User: The target is an ABM domain-containing protein from Vibrio.

Target sequence: MIHLTATLHAKADHKQTVRQLAQEMLAPTRQEQGCMRYELFEQQATEGMFLFQEQFVDQAAFDNHCQSEHFQKFIAALDGLLAEEPVLQFYSALN

Starting minibinder: GRRERSEQELRIIQLVLRNMKRILREGRRRGPFTVEELVEALEEAVDEAAEKYGSFNNVVLFMIRLFRYMIEQNPENFIRLVEKVR

This is the structural model for those sequences.
């Protein structure tokens, strides 16, 4: 079981574009065989700060997601739109 | 514009993977790869792409770090995924 978050920090003049690109990731990622959770949030205090909450059945499923066409196109489309590179953090479940 | 840049960044990411596929196929005749050998192959694949495209922006650099993570976590699975690259 792979648990992670991904944070995107959009540039001020690209918030709407990043929001839409991030939303478009939901359907194709959720259709991946090993995707167990894929949820998108925008920070209430700061527009343009986005959080994905992600869960994949195993490392192979996560690696397949990262090499998928929709993921690679998404990352490439973010070029020039982010204030900093995406931040990934991996977690162990404590339940 | 932005679409042209986005298409170029996707080409760079895909070129790194194609370079990696070629390097791995050439080395496969010599036996299984270690993690260190795969990381070195990735570095070679990246250097070849940089010769063509120059410096990389942050999204390309992020993808390269993600490829390194995948090699370190499950090298055999990374090889199988790379073999599917066109």
């Amino acid at each position: 079981m792979i648990h992670l978050t991904a944070t995107l920090h959009a540039k001020a003049d690209h918030k709407q574009t990043v929001r839409q690109l991030a939303q478009e990731m939901l359907a194709p990622t959720r259709q991946e065989q090993g995707c167990m959770r894929y949820e998108l949030f925008e920070q209430q205090a700061t527009e343009g700060m986005f959080l994905f909450q992600e869960q994949f059945v195993d490392q192979a499923a996560f690696d397949n997601h990262c090499q998928s066409e929709h993921f690679q196109k998404f990352i490439a489309a973010l070029d020039g739109l982010l204030a900093e590179e995406p931040v990934l953090q991996f977690y162990s479940a404590l339940n | 514009g932005r679409r042209e840049r986005s298409e170029q960044e996707l080409r760079i990411i895909q070129l790194v993977l194609r370079n990696m596929k070629r390097i791995l196929r050439e080395g496969r005749r010599r036996g299984p790869f270690t993690v260190e050998e795969l990381v070195e192959a990735l570095e070679e694949a990246v250097d070849e792409a940089a010769e063509k495209y120059g410096s990389f922006n942050n999204v390309v650099l992020f993808m390269i770090r993600l490829f390194r993570y995948m090699i370190e976590q499950n090298p055999e699975n990374f090889i199988r995924l790379v073999e599917k690259v066109r």

Reply: All structures and binding changes here are computed predictions, not observations.

User: The first step changes binder leucine 10 to tyrosine and methionine 70 to leucine. Leu10 touches target Gln72 and Lys73; Met70 touches target Asp63, Cys66 and Gln67. Is predicted binding increased, decreased or unchanged?

Reply: Increased, making this variant the incumbent, the best design so far. Tyr10 keeps both neighbours, Leu70 trades target Gln67 for Phe62, and binder Gln14 gains a hydrogen bond to target Gln72. The broad ring may cover the target helix better, but neither change is isolated.

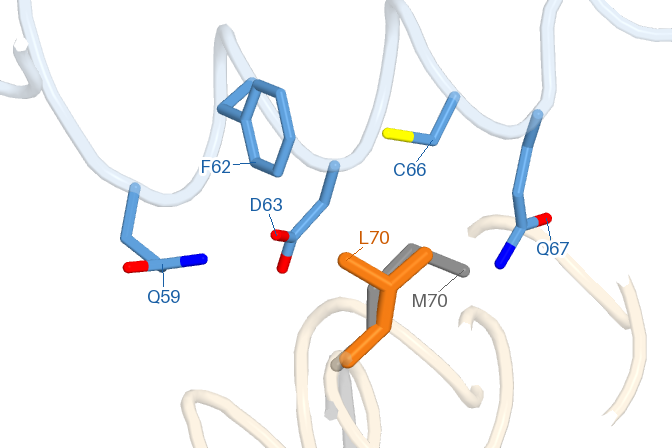
Methionine 70 to leucine, old side chain gray and new orange, with target Phe62, Asp63, Cys66 and Gln67 in blue. The close-ups each come from a single predicted structure, whose polar contacts are dashed; the text goes by what most predictions agree on, which may be fewer bonds.

User: Next are asparagine 57 to isoleucine and phenylalanine 78 to serine. Asn57, in a loop, hydrogen-bonds to target Asp79; Phe78 grazes target Gln67. How does this variant fare?

Reply: Far worse in prediction, so both are dropped. No reliable pose emerges. Isoleucine cannot supply that hydrogen bond, and serine may weaken the binder's own packing.

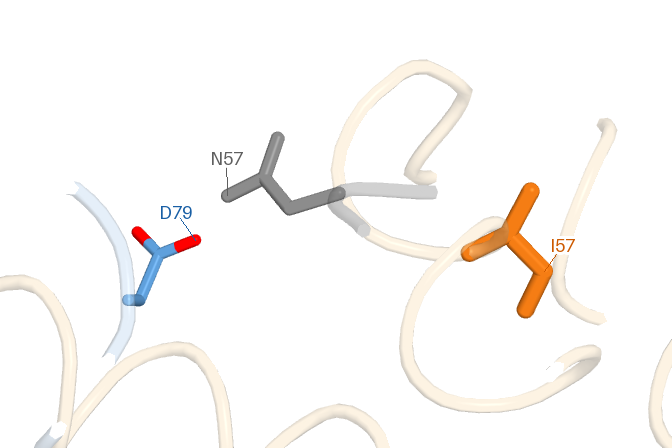
Asparagine 57 to isoleucine, overlaid on the incumbent's pose beside target Asp79.

User: Take glutamate 9 to aspartate and asparagine 77 to lysine. Glu9 lies against target Ala76 and the like-charged Asp79; Asn77 touches target Ala60 and hydrogen-bonds to Asp63. Is the computed effect on affinity positive, negative or null?

Reply: Strongly negative, and the incumbent stays. The binder's placement becomes uncertain. Aspartate retains the negative charge, and lysine may fit asparagine's site poorly.

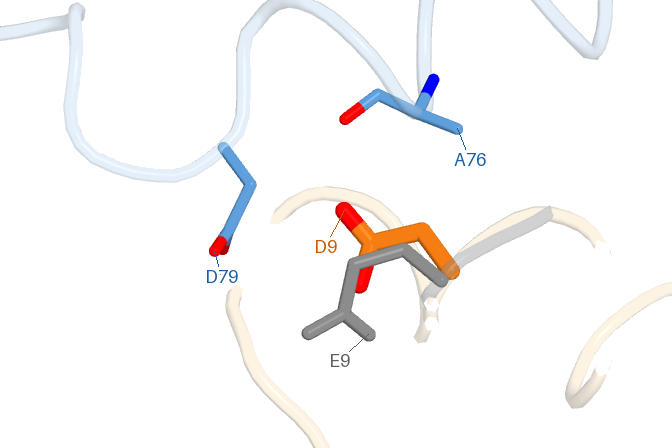
Glutamate 9 to aspartate, overlaid on the incumbent's pose near target Ala76 and Asp79.

User: Consider glutamate 9 to alanine and leucine 70 back to methionine. Glu9 still neighbours target Ala76 and Asp79; Leu70 meets target Phe62, Asp63 and Cys66. Would the binder lose grip?

Reply: No, its predicted grip tightens, and both carry forward. Ala9 keeps the same neighbours, while Met70 trades target Phe62 for Gln67. Relieving repulsion with Asp79 is a plausible reason, though the changes come together.

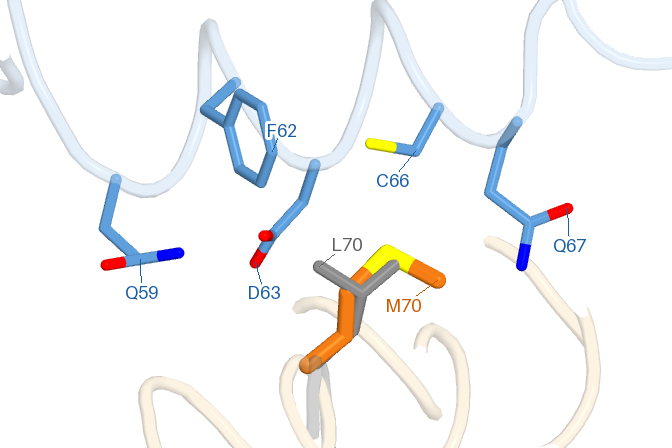
Leucine 70 to methionine, with target Phe62, Asp63, Cys66 and Gln67.

User: Classify the effect of asparagine 58 to tyrosine with leucine 66 to arginine, both in helix 3. Asn58 touches target Glu85; Leu66 rests against target Phe62, Cys66 and Phe71.

Reply: Predicted binding is greatly decreased, so neither stays. There is no dependable pose, but burying arginine's charge in a nonpolar patch could be costly.

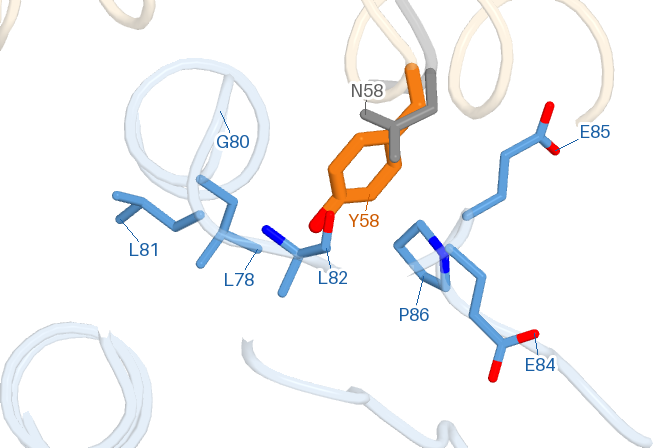
Asparagine 58 to tyrosine, overlaid on the incumbent's pose near target Leu82, Glu84 and Glu85.

User: How does asparagine 57 to serine fare? Asn57 presses against target Asp79 and hydrogen-bonds to it.

Reply: It is predicted to fare better and becomes the incumbent. Ser57 keeps the hydrogen bond without the extra packing, suggesting that a smaller donor fits more comfortably.

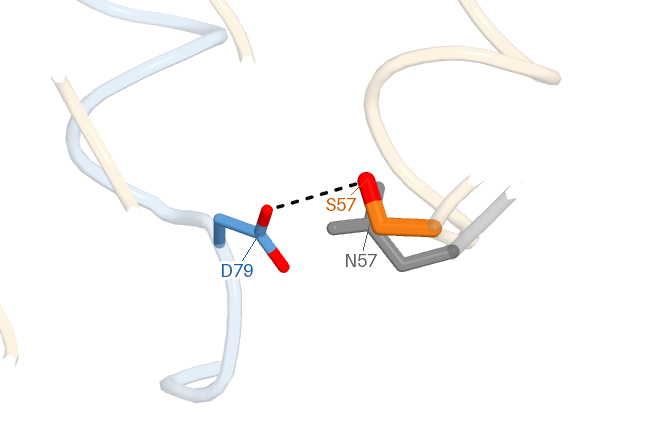
Asparagine 57 to serine beside target Asp79.

User: Now tyrosine 69 to leucine and arginine 80 to lysine. Tyr69 contacts target Phe62 and Phe90; Arg80 brushes target Asn64. Is the effect positive, negative or null?

Reply: About null as modelled, so the incumbent stands. Leu69 retains only Phe90, and Lys80 makes no lasting contact. A smaller hydrophobic side chain apparently suffices at 69.

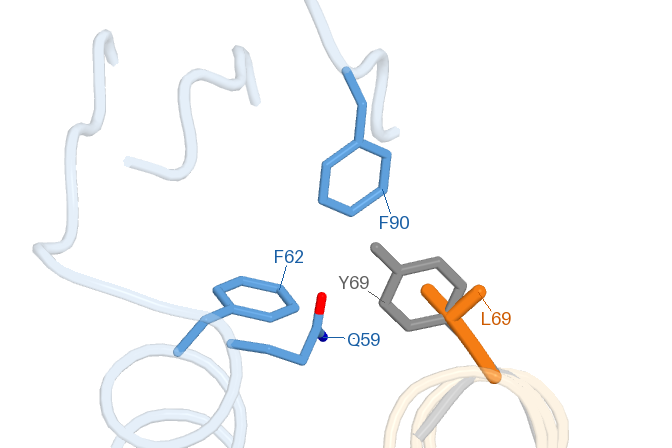
Tyrosine 69 to leucine, with target Gln59, Phe62 and Phe90.

User: Would phenylalanine 33 to tyrosine with methionine 70 to leucine loosen the grip? Phe33, in a loop, has no regular target partner; Met70 touches target Asp63, Cys66 and Gln67.

Reply: No, the expected grip stays about the same, and neither is kept. Tyr33 also lacks a partner, and Leu70 again swaps target Gln67 for Phe62. Position 70 seems to accept either residue, hinting that Tyr10 and Ala9 account for the gains in their steps.

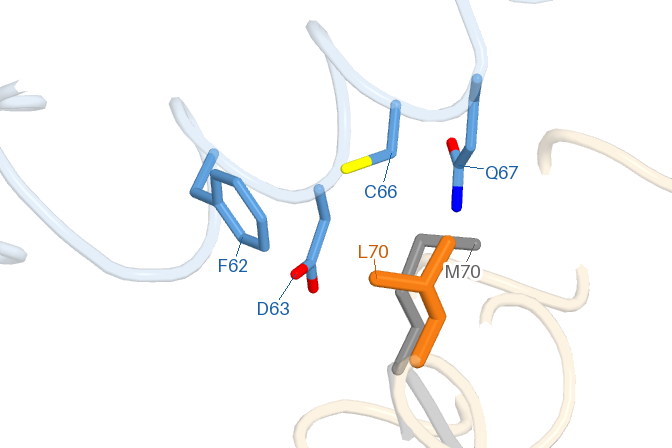
Methionine 70 to leucine, with target Phe62, Asp63, Cys66 and Gln67.

User: Classify phenylalanine 67 to proline with arginine 80 to tyrosine. Phe67 lightly contacts target Gln67 and Gln72; Arg80 skims target Asn64.

Reply: Computed binding is sharply decreased, and both are discarded. Neither new residue holds a target contact, and binder Met63, Leu66 and Leu81 each lose a partner. Proline lacks a backbone hydrogen-bond donor and may distort helix 3.

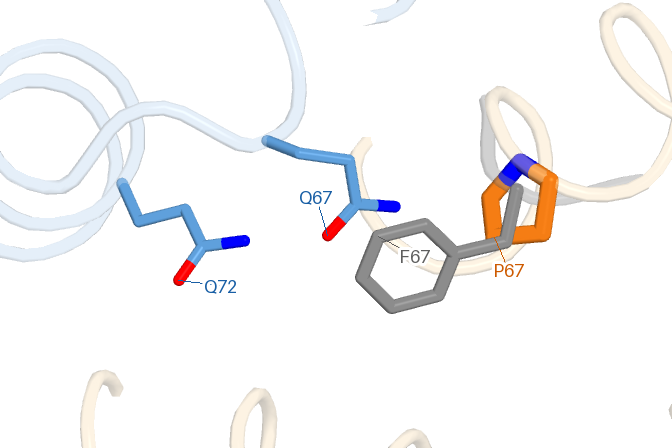
Phenylalanine 67 to proline near target Gln67 and Gln72.

User: How does serine 6 to alanine compare with the incumbent? Ser6, in helix 1, hydrogen-bonds to the backbone of target Ala77.

Reply: It fares about equally in prediction and is not adopted. Ala6 rests against Ala77, so the hydrogen bond appears dispensable.

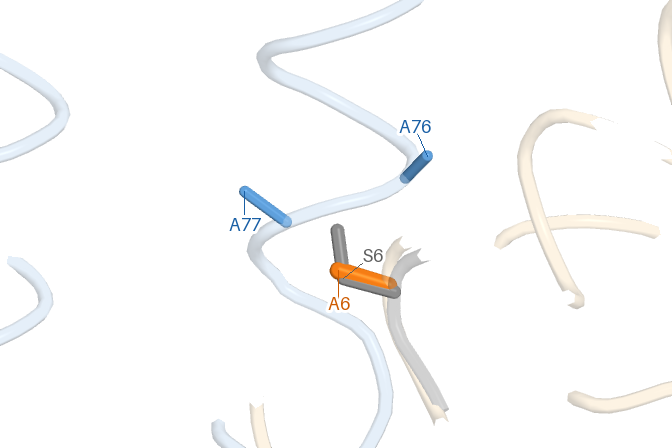
Serine 6 to alanine beside target Ala76 and Ala77.

User: For asparagine 58 to glutamate, where Asn58 touches target Glu85, is the effect positive, negative or null?

Reply: Essentially null for predicted affinity, so Asn58 stays. Glu58 only grazes target Leu82 and Glu85, perhaps leaving its charge in solvent.

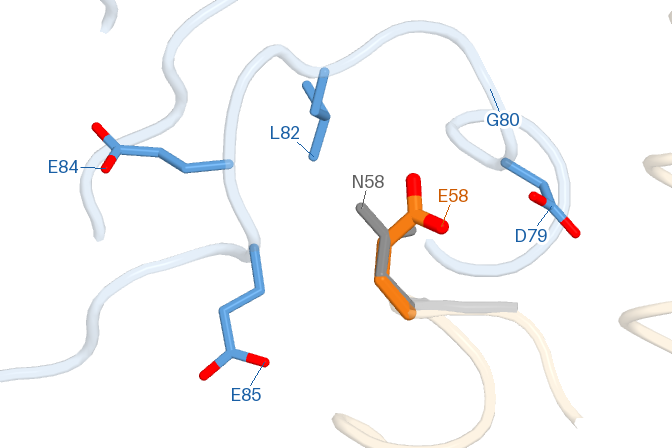
Asparagine 58 to glutamate near target Leu82, Glu84 and Glu85.

User: Pair serine 6 to alanine with phenylalanine 67 to tryptophan. Ser6 bonds to target Ala77's backbone; Phe67 brushes target Gln67 and Gln72. Would the binder lose grip?

Reply: No, the modelled grip tightens, giving a new incumbent. Ala6 skims target Ala76 and Ala77, while Trp67 hydrogen-bonds to target Gln67. Since Ala6 alone is neutral, the gain probably comes from tryptophan, whose ring NH offers a donor that phenylalanine lacks.

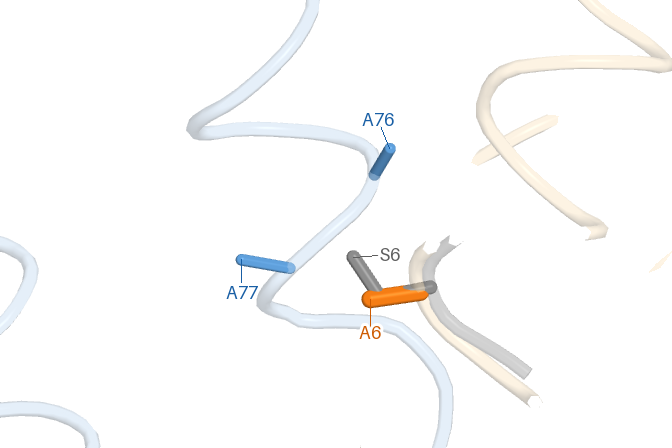
Serine 6 to alanine, with target Ala76 and Ala77.

User: Classify arginine 2 to lysine. Arg2 lies against target Thr17 and Leu81.

Reply: Predicted binding is about unchanged, and Arg2 remains. Lys2 hydrogen-bonds to Thr17 and still touches target Leu81, so either long, positive side chain seems adequate.

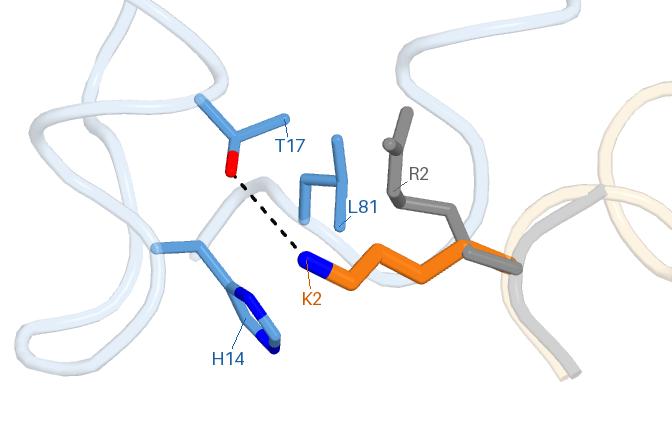
Arginine 2 to lysine, with target His14, Thr17 and Leu81.

User: How does leucine 17 to alanine with asparagine 74 to isoleucine fare? Leu17 grazes target Gln67 and Gln72; Asn74 just reaches target Gln59, Ala60 and Asp63.

Reply: About equally, by prediction, so neither is retained. Ala17 loses touch, while Ile74 settles against target Gln59 and Ala60. That packing may offset losses elsewhere, including binder Gln14's hydrogen bond.

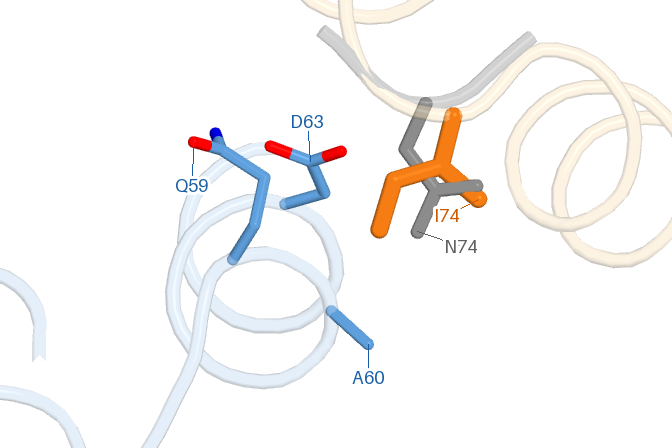
Asparagine 74 to isoleucine near target Gln59, Ala60 and Asp63.

User: Is asparagine 58 to phenylalanine positive, negative or null? Asn58 still contacts target Glu85.

Reply: Roughly null as computed, leaving the incumbent in place. Phe58 meets target Glu84 instead. Tolerance of a ring here points to Arg66 as the likelier problem in the earlier pairing with Tyr58.

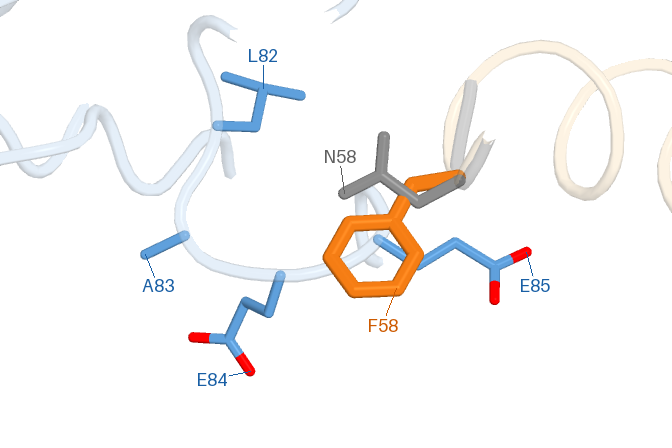
Asparagine 58 to phenylalanine, with target Leu82, Glu84 and Glu85.

User: Would alanine 6 to methionine with isoleucine 13 to glutamate cost grip? Ala6 brushes target Ala76 and Ala77; Ile13 leans on target Gln72.

Reply: Yes, the predicted grip loosens greatly, and both are rejected. Met6 sits against both alanines, but Glu13 only skims target Ile75, and binder Arg2, Ala9 and Tyr10 each lose a partner. Added bulk, added charge or both may displace helix 1.

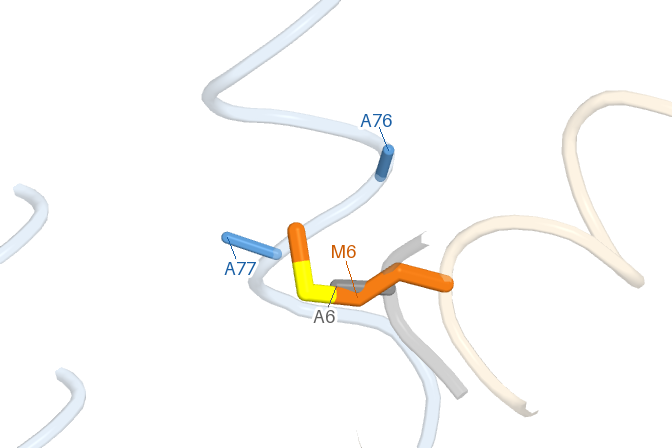
Alanine 6 to methionine beside target Ala76 and Ala77.

User: Which design is best overall?

Reply: The incumbent, carrying Ala6, Ala9, Tyr10, Ser57 and Trp67, is predicted to bind far better than the start.

Its sequence: GRRERAEQAYRIIQLVLRNMKRILREGRRRGPFTVEELVEALEEAVDEAAEKYGSFSNVVLFMIRLWRYMIEQNPENFIRLVEKVR

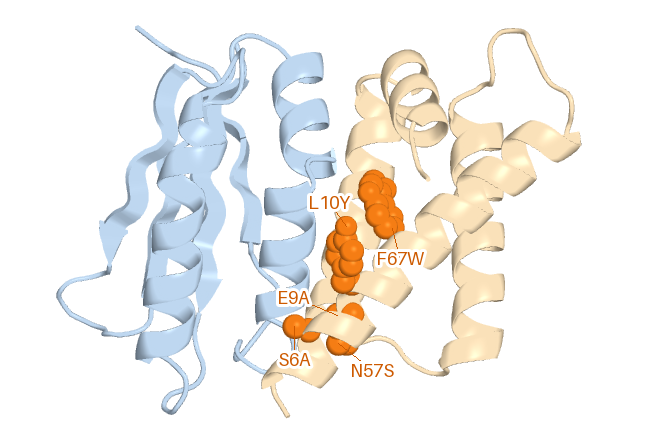
The final complex, target pale blue and binder pale orange, with side chains that differ from the start as orange spheres.

User: What does this target want from a binder?

Reply: The predictions favor a hydrophobic face on helix 3: binder Val59, Phe62, Met63, Leu66 and Tyr69 cover a surface including target Phe62, Phe71, Ile75, Leu88 and Phe90, with methionine or leucine alongside at binder position 70. Around it they favor polar partners: Ser57 and Arg5 for target Asp79, Arg65 for target Glu85, and Trp67 for target Gln67. On helix 1, they lean toward a small, uncharged residue at 9, tyrosine at 10 and a nonpolar residue at 13, while binder positions 2 and 58 allow some variety.

The cautions are inferred from paired changes: avoid charge at binder positions 13 and 66, acid near target Asp79, proline within helix 3, and losing the hydrogen-bond donor at binder position 57.